# Reading a nanobody's interface with a UPF0102 protein

The target is UPF0102 protein F6R98_01345 from Gammaproteobacteria: MKGGAARRDNAHLVSGRQAEDCALTFLEKNGLRLLDRNFLCRGGEIDLIMLDGVQLVFVEVRFRSSSRFGGAAESVDGRKQARIARAASWYMSSRRLDCPARFDVVAVSPGNEELKVDWIPDAFHGGES

The starting binder is a nanobody (VHH) of 123 residues: QVQLQESGGGLVQAGGSLRVSCAASGRPVSDFAMAWFRQAPGKEREFLAAMRWSGSTVYGDSVRGRFTISRDYAKNSVDLQLDGLRPEDTAVYYCAAGIGGEPNWDTRLVAYWGQGTQVTVSS

Predicted complex (target, then binder):
């Protein structure tokens, strides 16, 4: 069945999809439940939309292919934050959701034997400008 | 942790009324969107009514005008007044707490379910 090595899972060739899947698995192990992924709307997109108890969680997954760990988790700039917040607002309004929400960042980076996950709950606040 | 306890079910004559209640423990009912569902044997779970986090209400088409959802902050409960009951209203009535949403209450939007209370309407 799987006679050859999986070249796409090579330690130095990690795709954005692999990073997103890794983040999802990590968050599910931490008790969050997936509601939606790769949500797109006019003006924004959200990688993962999850539920933590009764709190809606909008997740930005970041991947760094370099050895510079930590920086990816802190590098979601204000323009990207605004786009995520806009998509989140659209997601909630179109579904008539008025529950609490937060924005998390999950940074995925190369590790020694497997991907390293750095989860930053409540990493930024949604807001205009 | 939140626990939901339904009460008020029972046997009632067609045309009668019942009030089912869902008491929450652990957190105030105002922390959730709250909803009532029912499930008859062999049928899918049916949405009946919801009270959103904001306090606004939504009703399913089959019960509009007959059922009324309300909150009782003193008892920390969400109640459903069942009026004009018919034999086809016979079901287990379930309380749910979650993040809500317009009629798209799929199971992933519910964080907590109650155990259910039986309502039986005799002809």
């Amino acid at each position: 069945m799987k006679g050859g090595a999986a070249r796409r899972d090579n330690a130095h060739l990690v795709s954005g999809r692999q990073a997103e899947d890794c983040a999802l698995t990590f968050l599910e192990k931490n008790g969050l439940r997936l509601l939606d992924r790769n949500f797109l709307c006019r003006g924004g997109e959200i990688d993962l939309i999850m539920l933590d108890g009764v709190q809606l969680v909008f997740v930005e997954v970041r991947f760094r292919s370099s050895s510079r760990f930590g920086g990816a988790a802190e590098s979601v700039d204000g323009r990207k934050q605004a786009r995520i917040a806009r998509a989140a607002s659209w997601y909630m309004s179109s579904r008539r959701l008025d529950c609490p929400a937060r924005f998390d960042v999950v940074a995925v980076s190369p590790g020694n034997e497997e991907l390293k996950v750095d989860w930053i709950p409540d990493a930024f606040h949604g807001g205009e400008s | 942790q939140v626990q939901l306890q339904e009460s008020g079910g029972g046997l009632v004559q067609a045309g009668g009324s019942l009030r089912v209640s869902c008491a929450a423990s652990g957190r105030p009912v105002s922390d959730f969107a709250m909803a009532w569902f029912r499930q008859a044997p062999g049928k899918e779970r049916e949405f009946l009514a919801a009270m959103r986090w904001s306090g606004s209400t939504v009703y399913g088409d089959s019960v509009r005008g007959r059922f009324t959802i309300s909150r009782d902050y003193a008892k920390n409960s969400v109640d459903l007044q069942l009026d004009g009951l018919r034999p086809e209203d016979t079901a287990v009535y379930y309380c749910a707490a979650g993040i809500g949403g317009e009629p798209n209450w799929d199971t992933r939007l519910v964080a907590y379910w109650g155990q259910g209370t039986q309502v039986t309407v005799s002809s």

Residues are numbered sequentially along each chain, without an antibody numbering scheme. The site on the target includes strand residues R33, L35, L51, Q55 and L56, the loop at G53 and V54, and a stretch from helical R95 through loop residues R96 to P100.

At the start, the binder's CDR1 rests F32 on target V54, while CDR2 meets target D98 through W53 and S54. CDR3 sets I99 against target L51, V54, L97 and C99, and reaches target R33, L35, R95 and R96 with residues farther along the loop.

All structures and changes in binding here are computed predictions, and none has been confirmed by measurement. Every substitution is in the binder, and each mutant is built from the running best and compared with it.

## CDR2 and the flanks of CDR3

Does the S54H, G101K mutant gain or lose predicted affinity?

It loses predicted affinity, so the starting design remains the running best. In CDR2, S54 hydrogen-bonds to target D98 through both backbone and side chain, while G101 in CDR3 grazes target R95, R96 and L97. The mutant cannot be placed reliably, so its contacts are unknown. Histidine may disturb the serine's bonds, or lysine may be repelled by the two arginines.

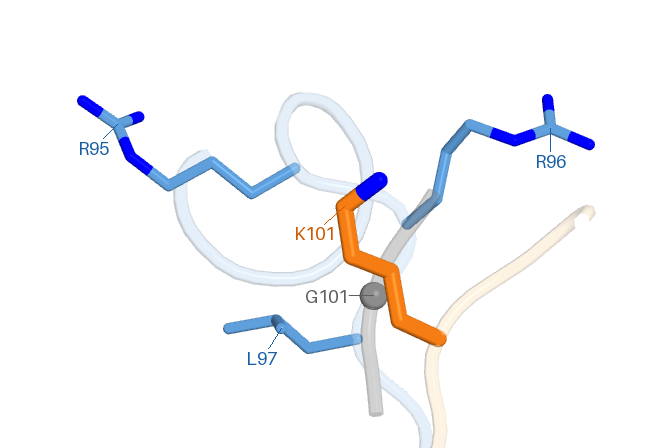
G101K is shown near target R95, R96 and L97, with the old side chain gray, the new one orange and target residues blue. The close-ups each come from a single predicted structure, whose polar contacts are dashed; the description keeps to bonds found in a majority of the models.

Is binding predicted to decline with R108K and Y112L?

Yes, modelled binding declines, and the pair is dropped. Both positions are in CDR3, where R108 hydrogen-bonds through its backbone to target R33 and Y112 lightly touches target V54. No dependable arrangement emerges for the mutant. Lysine keeps both the charge and the backbone groups, so the original contacts offer no clear explanation.

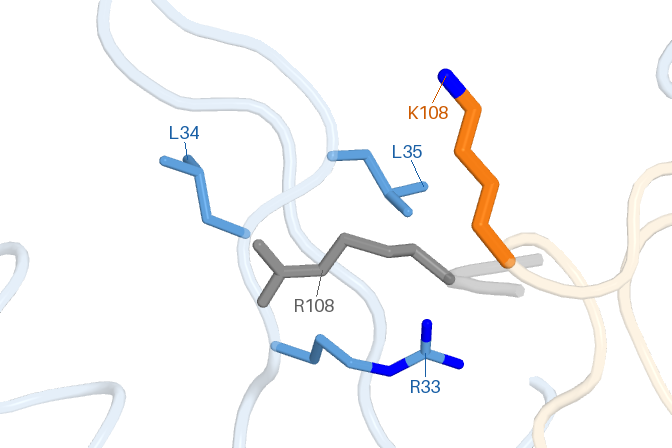
R108K is shown beside target R33, L34 and L35.

Are R108F and L109W bad news for predicted binding?

Yes, predicted binding suffers, and neither is kept. The substitutions put two large rings where R108 bonds to target R33 and L109 rests on target L35. The new pose is too uncertain to read. Adjacent aromatics may crowd this strand of the target, though either could be responsible alone.

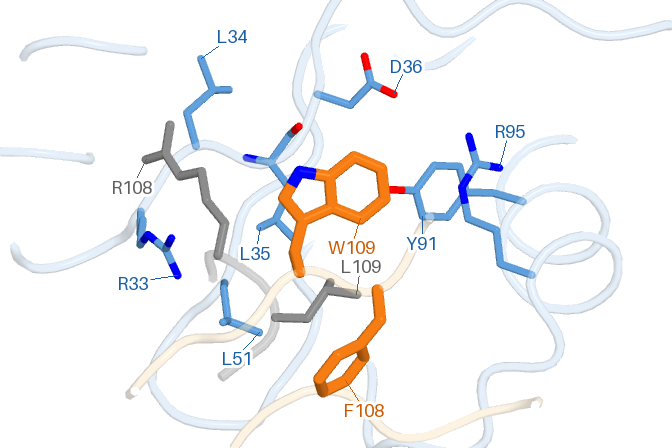
L109W and R108F are shown with target R33, L34, L35, D36, L51, Y91 and R95.

## The middle of CDR3 and its surroundings

If we make G101A, do we expect to lose affinity?

No, computed affinity stays about the same, and the running best is unchanged. Glycine skims target R95, R96 and L97, whereas alanine makes no lasting contact. Binder E102 also loses its backbone-to-backbone hydrogen bond with target R95. A methyl group seems tolerable here, and that bond appears dispensable.

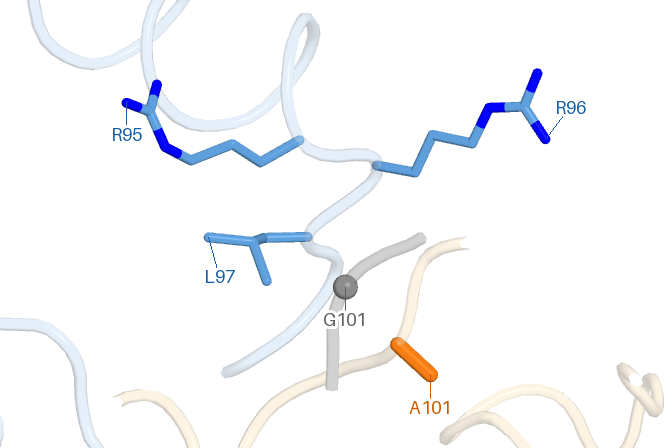
G101A is shown near target R95, R96 and L97.

Do F32W and G100F strengthen the binder's predicted hold?

No, it stays roughly where it was, and the pair is not adopted. In CDR1, W32 lies against target V54 just as F32 does. In CDR3, G100 brushes target L97, and F100 merely extends that light touch to R96 and D98. The E102 bond to target R95 disappears, but so does a close approach between binder R52 and target R96, both positive. The larger rings seem to find little new packing.

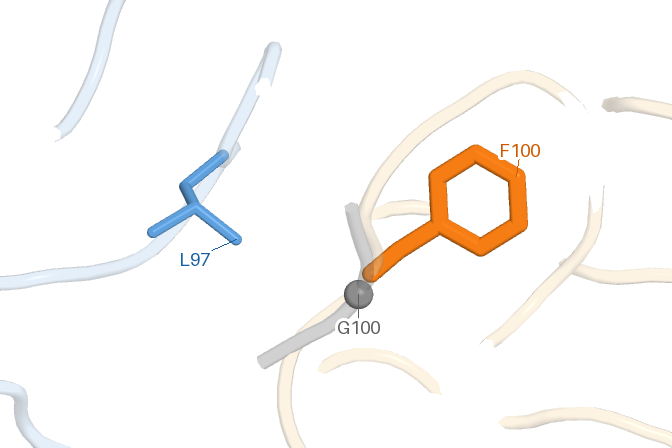
G100F is shown beside target L97.

Which way does predicted affinity move with E102A, V110M and Y112R?

It falls, so these CDR3 substitutions are set aside. Beforehand, E102 packs against target R96 and bonds to the R95 backbone, the V110 backbone bonds to target R33, and Y112 grazes target V54. The mutant has no trustworthy pose. Removing an acid and adding a base may suit this arginine-rich site poorly, but the three effects cannot be separated.

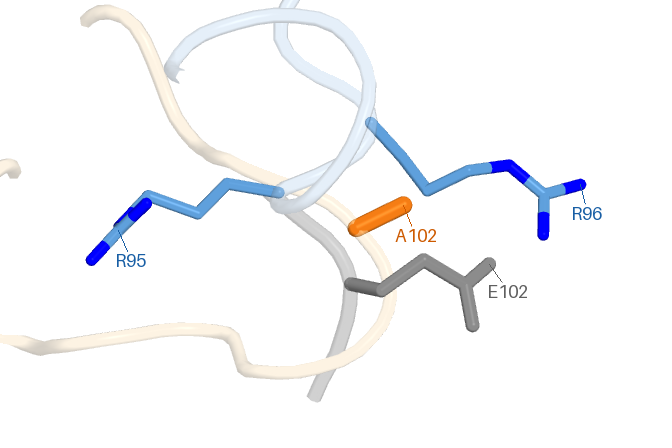
E102A is shown near target R95 and R96, with the mutant laid onto the earlier design's pose.

Is modelled binding lost with R27F and G101Y?

Yes, it weakens in the prediction, and the starting design stays. R27 in CDR1 has only a glancing contact with target V54, as G101 does with target R95 to L97. Where the mutant sits is unresolved. Since alanine is tolerated at 101 while the lysine and tyrosine mutants fare worse, the loop may have little room there, although both larger residues come with another substitution.

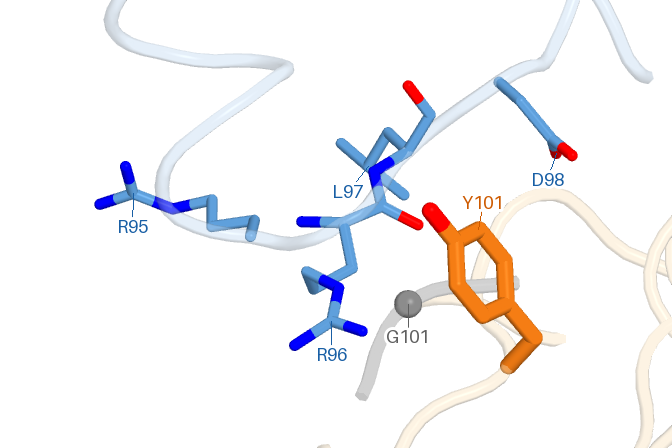
G101Y is shown near target R95, R96, L97 and D98, with the mutant laid onto the earlier design's pose.

## Around target R96 and D98

Do P103E and L109Y spell trouble for predicted binding?

No, predicted binding rises, and this mutant becomes the running best. P103 in CDR3 has no steady contact, whereas E103 forms a salt bridge with target R96. Y109 keeps leucine's packing on target L35 and also reaches L97. The E102 bond to target R95 is lost again. Charge pairing and broader hydrophobic contact are both plausible contributors, and their shares are unknown.

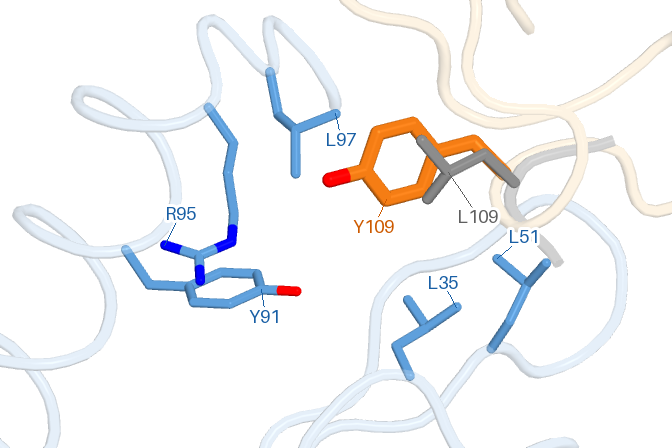
L109Y is shown among target L35, L51, Y91, R95 and L97.

If we make R52T and S56R, does computed affinity drop?

No, computed affinity improves, and both CDR2 substitutions are carried forward. In the running best, R52 packs against target D98. Threonine keeps that packing and adds a hydrogen bond, its hydroxyl being a natural partner for aspartate. Position 56 makes no steady contact before or after, and binder I99 slips off target L97. The contacts point toward T52, although a contribution from R56 cannot be excluded.

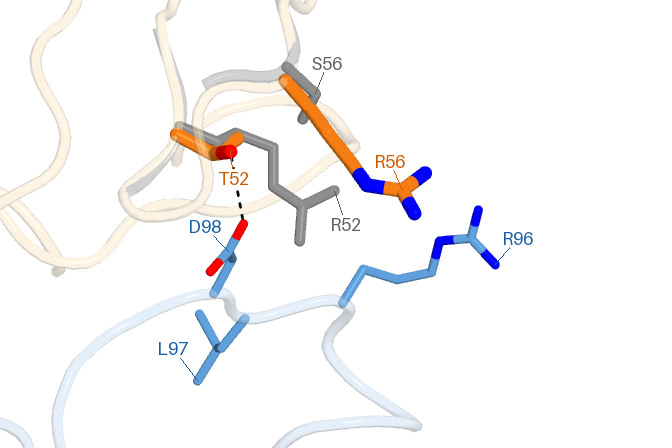
R52T and S56R are shown with target R96, L97 and D98.

Do R27Y, T52N and E103W tighten the modelled interaction?

No, predicted binding gets much weaker, and none is kept. W103 still lies against target R96 but cannot form glutamate's salt bridge. N52 loses threonine's packing and hydrogen bond with target D98, and Y27 loses arginine's faint touch on target V54. Binder S54 also gives up its backbone bond to D98, while W53 gains a bond to that residue's backbone. Weakening the polar contacts at R96 and D98 together probably accounts for much of the drop.

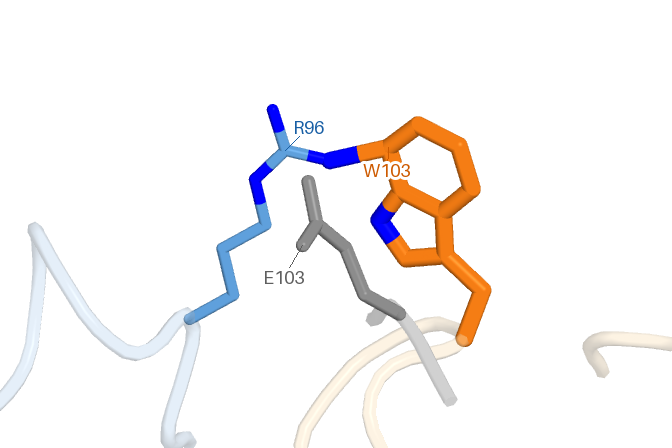
E103W is shown beside target R96.

## The patch around target L51, G53 and V54

Does the I99L, G101Y mutant gain or lose modelled affinity?

It loses modelled affinity and is discarded. I99 in CDR3 packs against target L51, V54 and C99, and leucine trades V54 for L56. Y101 turns glycine's light contacts into packing on target R95, R96 and L97, and binder G100 gains a backbone bond with target D98. These additions do not explain the decline. Isoleucine's branching may fit better, or tyrosine may strain a loop that prefers a small residue at 101.

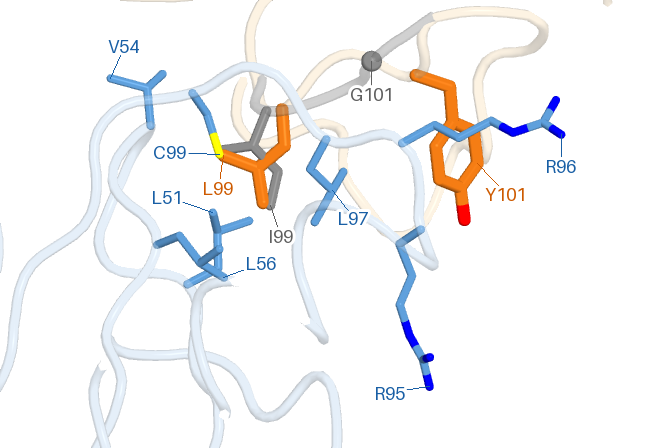
I99L and G101Y are shown with target L51, V54, L56, R95, R96, L97 and C99.

Is binding expected to weaken with I99Q, Y109M and A111L?

Yes, predicted binding falls sharply, and the running best stands. In CDR3, I99 sits against target L51, V54 and C99, Y109 against L97, and A111 against G53. No credible pose is found for the mutant. Glutamine brings a polar amide to a greasy patch, methionine removes an aromatic ring, and leucine adds bulk close to the target's backbone. Any of these could contribute.

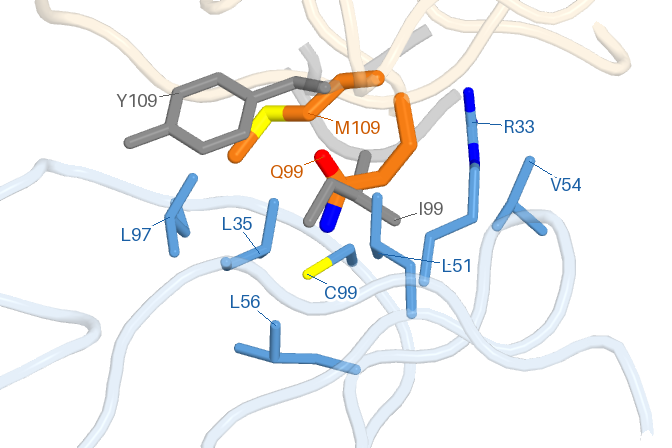
I99Q and Y109M are shown with target R33, L35, L51, V54, L56, L97 and C99.

Are G98M and A111F bad news for computed binding?

Yes, computed binding suffers, so this CDR3 pair is left behind. Binder G98 grazes target V54, while M98 makes no steady contact. F111 extends alanine's packing on target G53 to L51. Elsewhere, binder I99 regains target L97, G100 bonds to the D98 backbone, and N104 bonds to the R95 backbone.

Against those gains, binder Y112 leaves target G53, T52 stops packing on D98, and E102 loses a backbone bond with R96. A large ring at 111 may push its neighbors out of place, though the mixed contacts leave the cause open.

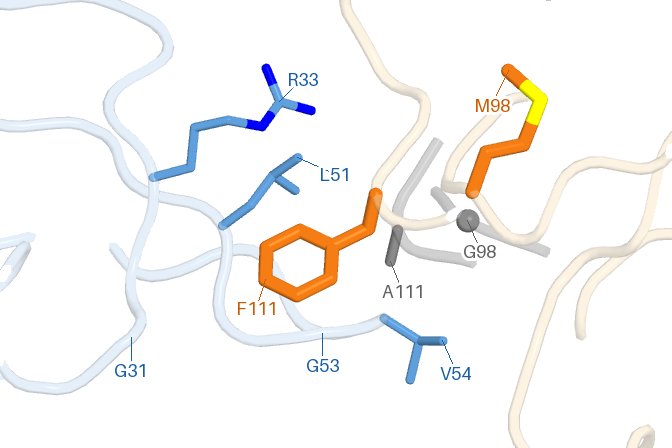
A111F and G98M are shown with target G31, R33, L51, G53 and V54.

If we make D31S, S54R and A111G, do we lose predicted affinity?

No, we gain predicted affinity, and all three enter the running best. R54 replaces serine's hydrogen bonds to target D98 with packing and a salt bridge. S31 in CDR1 only brushes target P100, as aspartate does, and G111 reduces alanine's packing on target G53 to light contact with G53 and L51.

Binder N104 gains a bond to the target R95 backbone, while T52 loses its contacts with D98 and E102 its backbone bond with R96. Arginine appears to take over from T52, and its charge, which histidine largely lacks, offers a likely but unisolated reason for the gain.

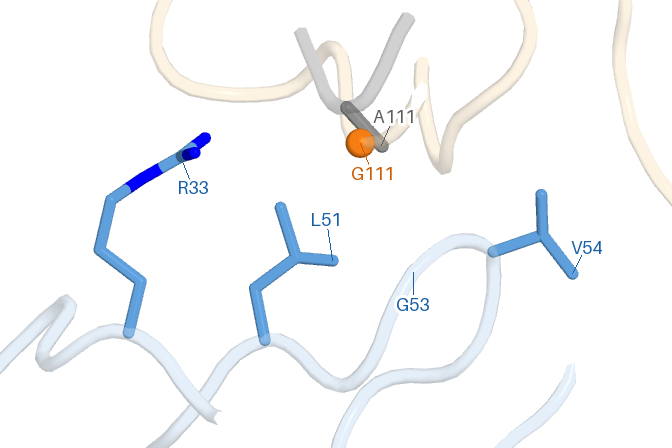
A111G is shown near target R33, L51, G53 and V54.

Does G98L strengthen the binder's computed hold on the target?

Yes, it strengthens predicted binding and is kept. Binder G98 skims target G53 and V54, and leucine only skims V54, so direct packing explains little. Instead, binder G100 gains a backbone-to-backbone bond with target D98, and N104 settles against target R96. Leucine may favor a useful shape of CDR3. The earlier methionine mutant shows the same G100 bond, which suggests that its decline may owe more to A111F.

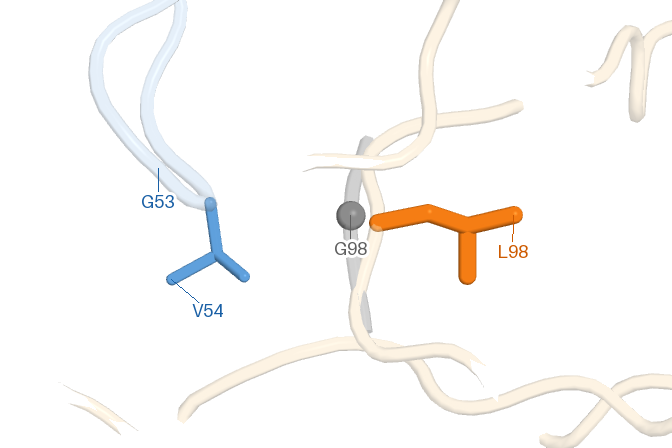
G98L is shown near target G53 and V54.

## The whole interface

The best design overall carries D31S, R52T, S54R, S56R, G98L, P103E, L109Y and A111G. It is predicted to bind far better than the start, with a confidently modelled interface.

Its sequence is: QVQLQESGGGLVQAGGSLRVSCAASGRPVSSFAMAWFRQAPGKEREFLAAMTWRGRTVYGDSVRGRFTISRDYAKNSVDLQLDGLRPEDTAVYYCAALIGGEENWDTRYVGYWGQGTQVTVSS

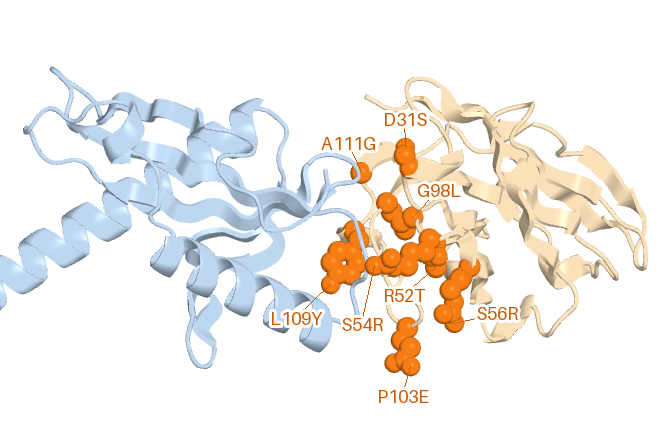
The whole final complex is shown with the target pale blue, the binder pale orange and the side chains that differ from the start as orange spheres.

The predictions favor a hydrophobic center with complementary charges beside it. Binder I99 forms that center, contacting target L51, V54, Q55, L56, L97 and C99. Aromatic residues surround it, with F32 on target V54, Y112 on G53 and V54, Y109 on L35 and L97, and W53 on C99 and P100.

Target D98 is best served in these models by a positive side chain at binder position 54, supported by hydrogen bonds from W53 and the G100 backbone. Target R96 favors an acid at 103, with N104 packing alongside and bonding to the R95 backbone. Binder R108 and V110 hold target R33 through their backbones, and R108 also bonds to the L35 backbone. Leucine at binder position 98, the only substitution that improves predicted binding when tried alone, seems to help indirectly.

The predictions discourage a polar residue at 99, large side chains at 101 or 111, loss of the acid at 103, and replacement of R108 or Y112. Each warning comes from mutants with several substitutions, so it is a tendency rather than an isolated effect.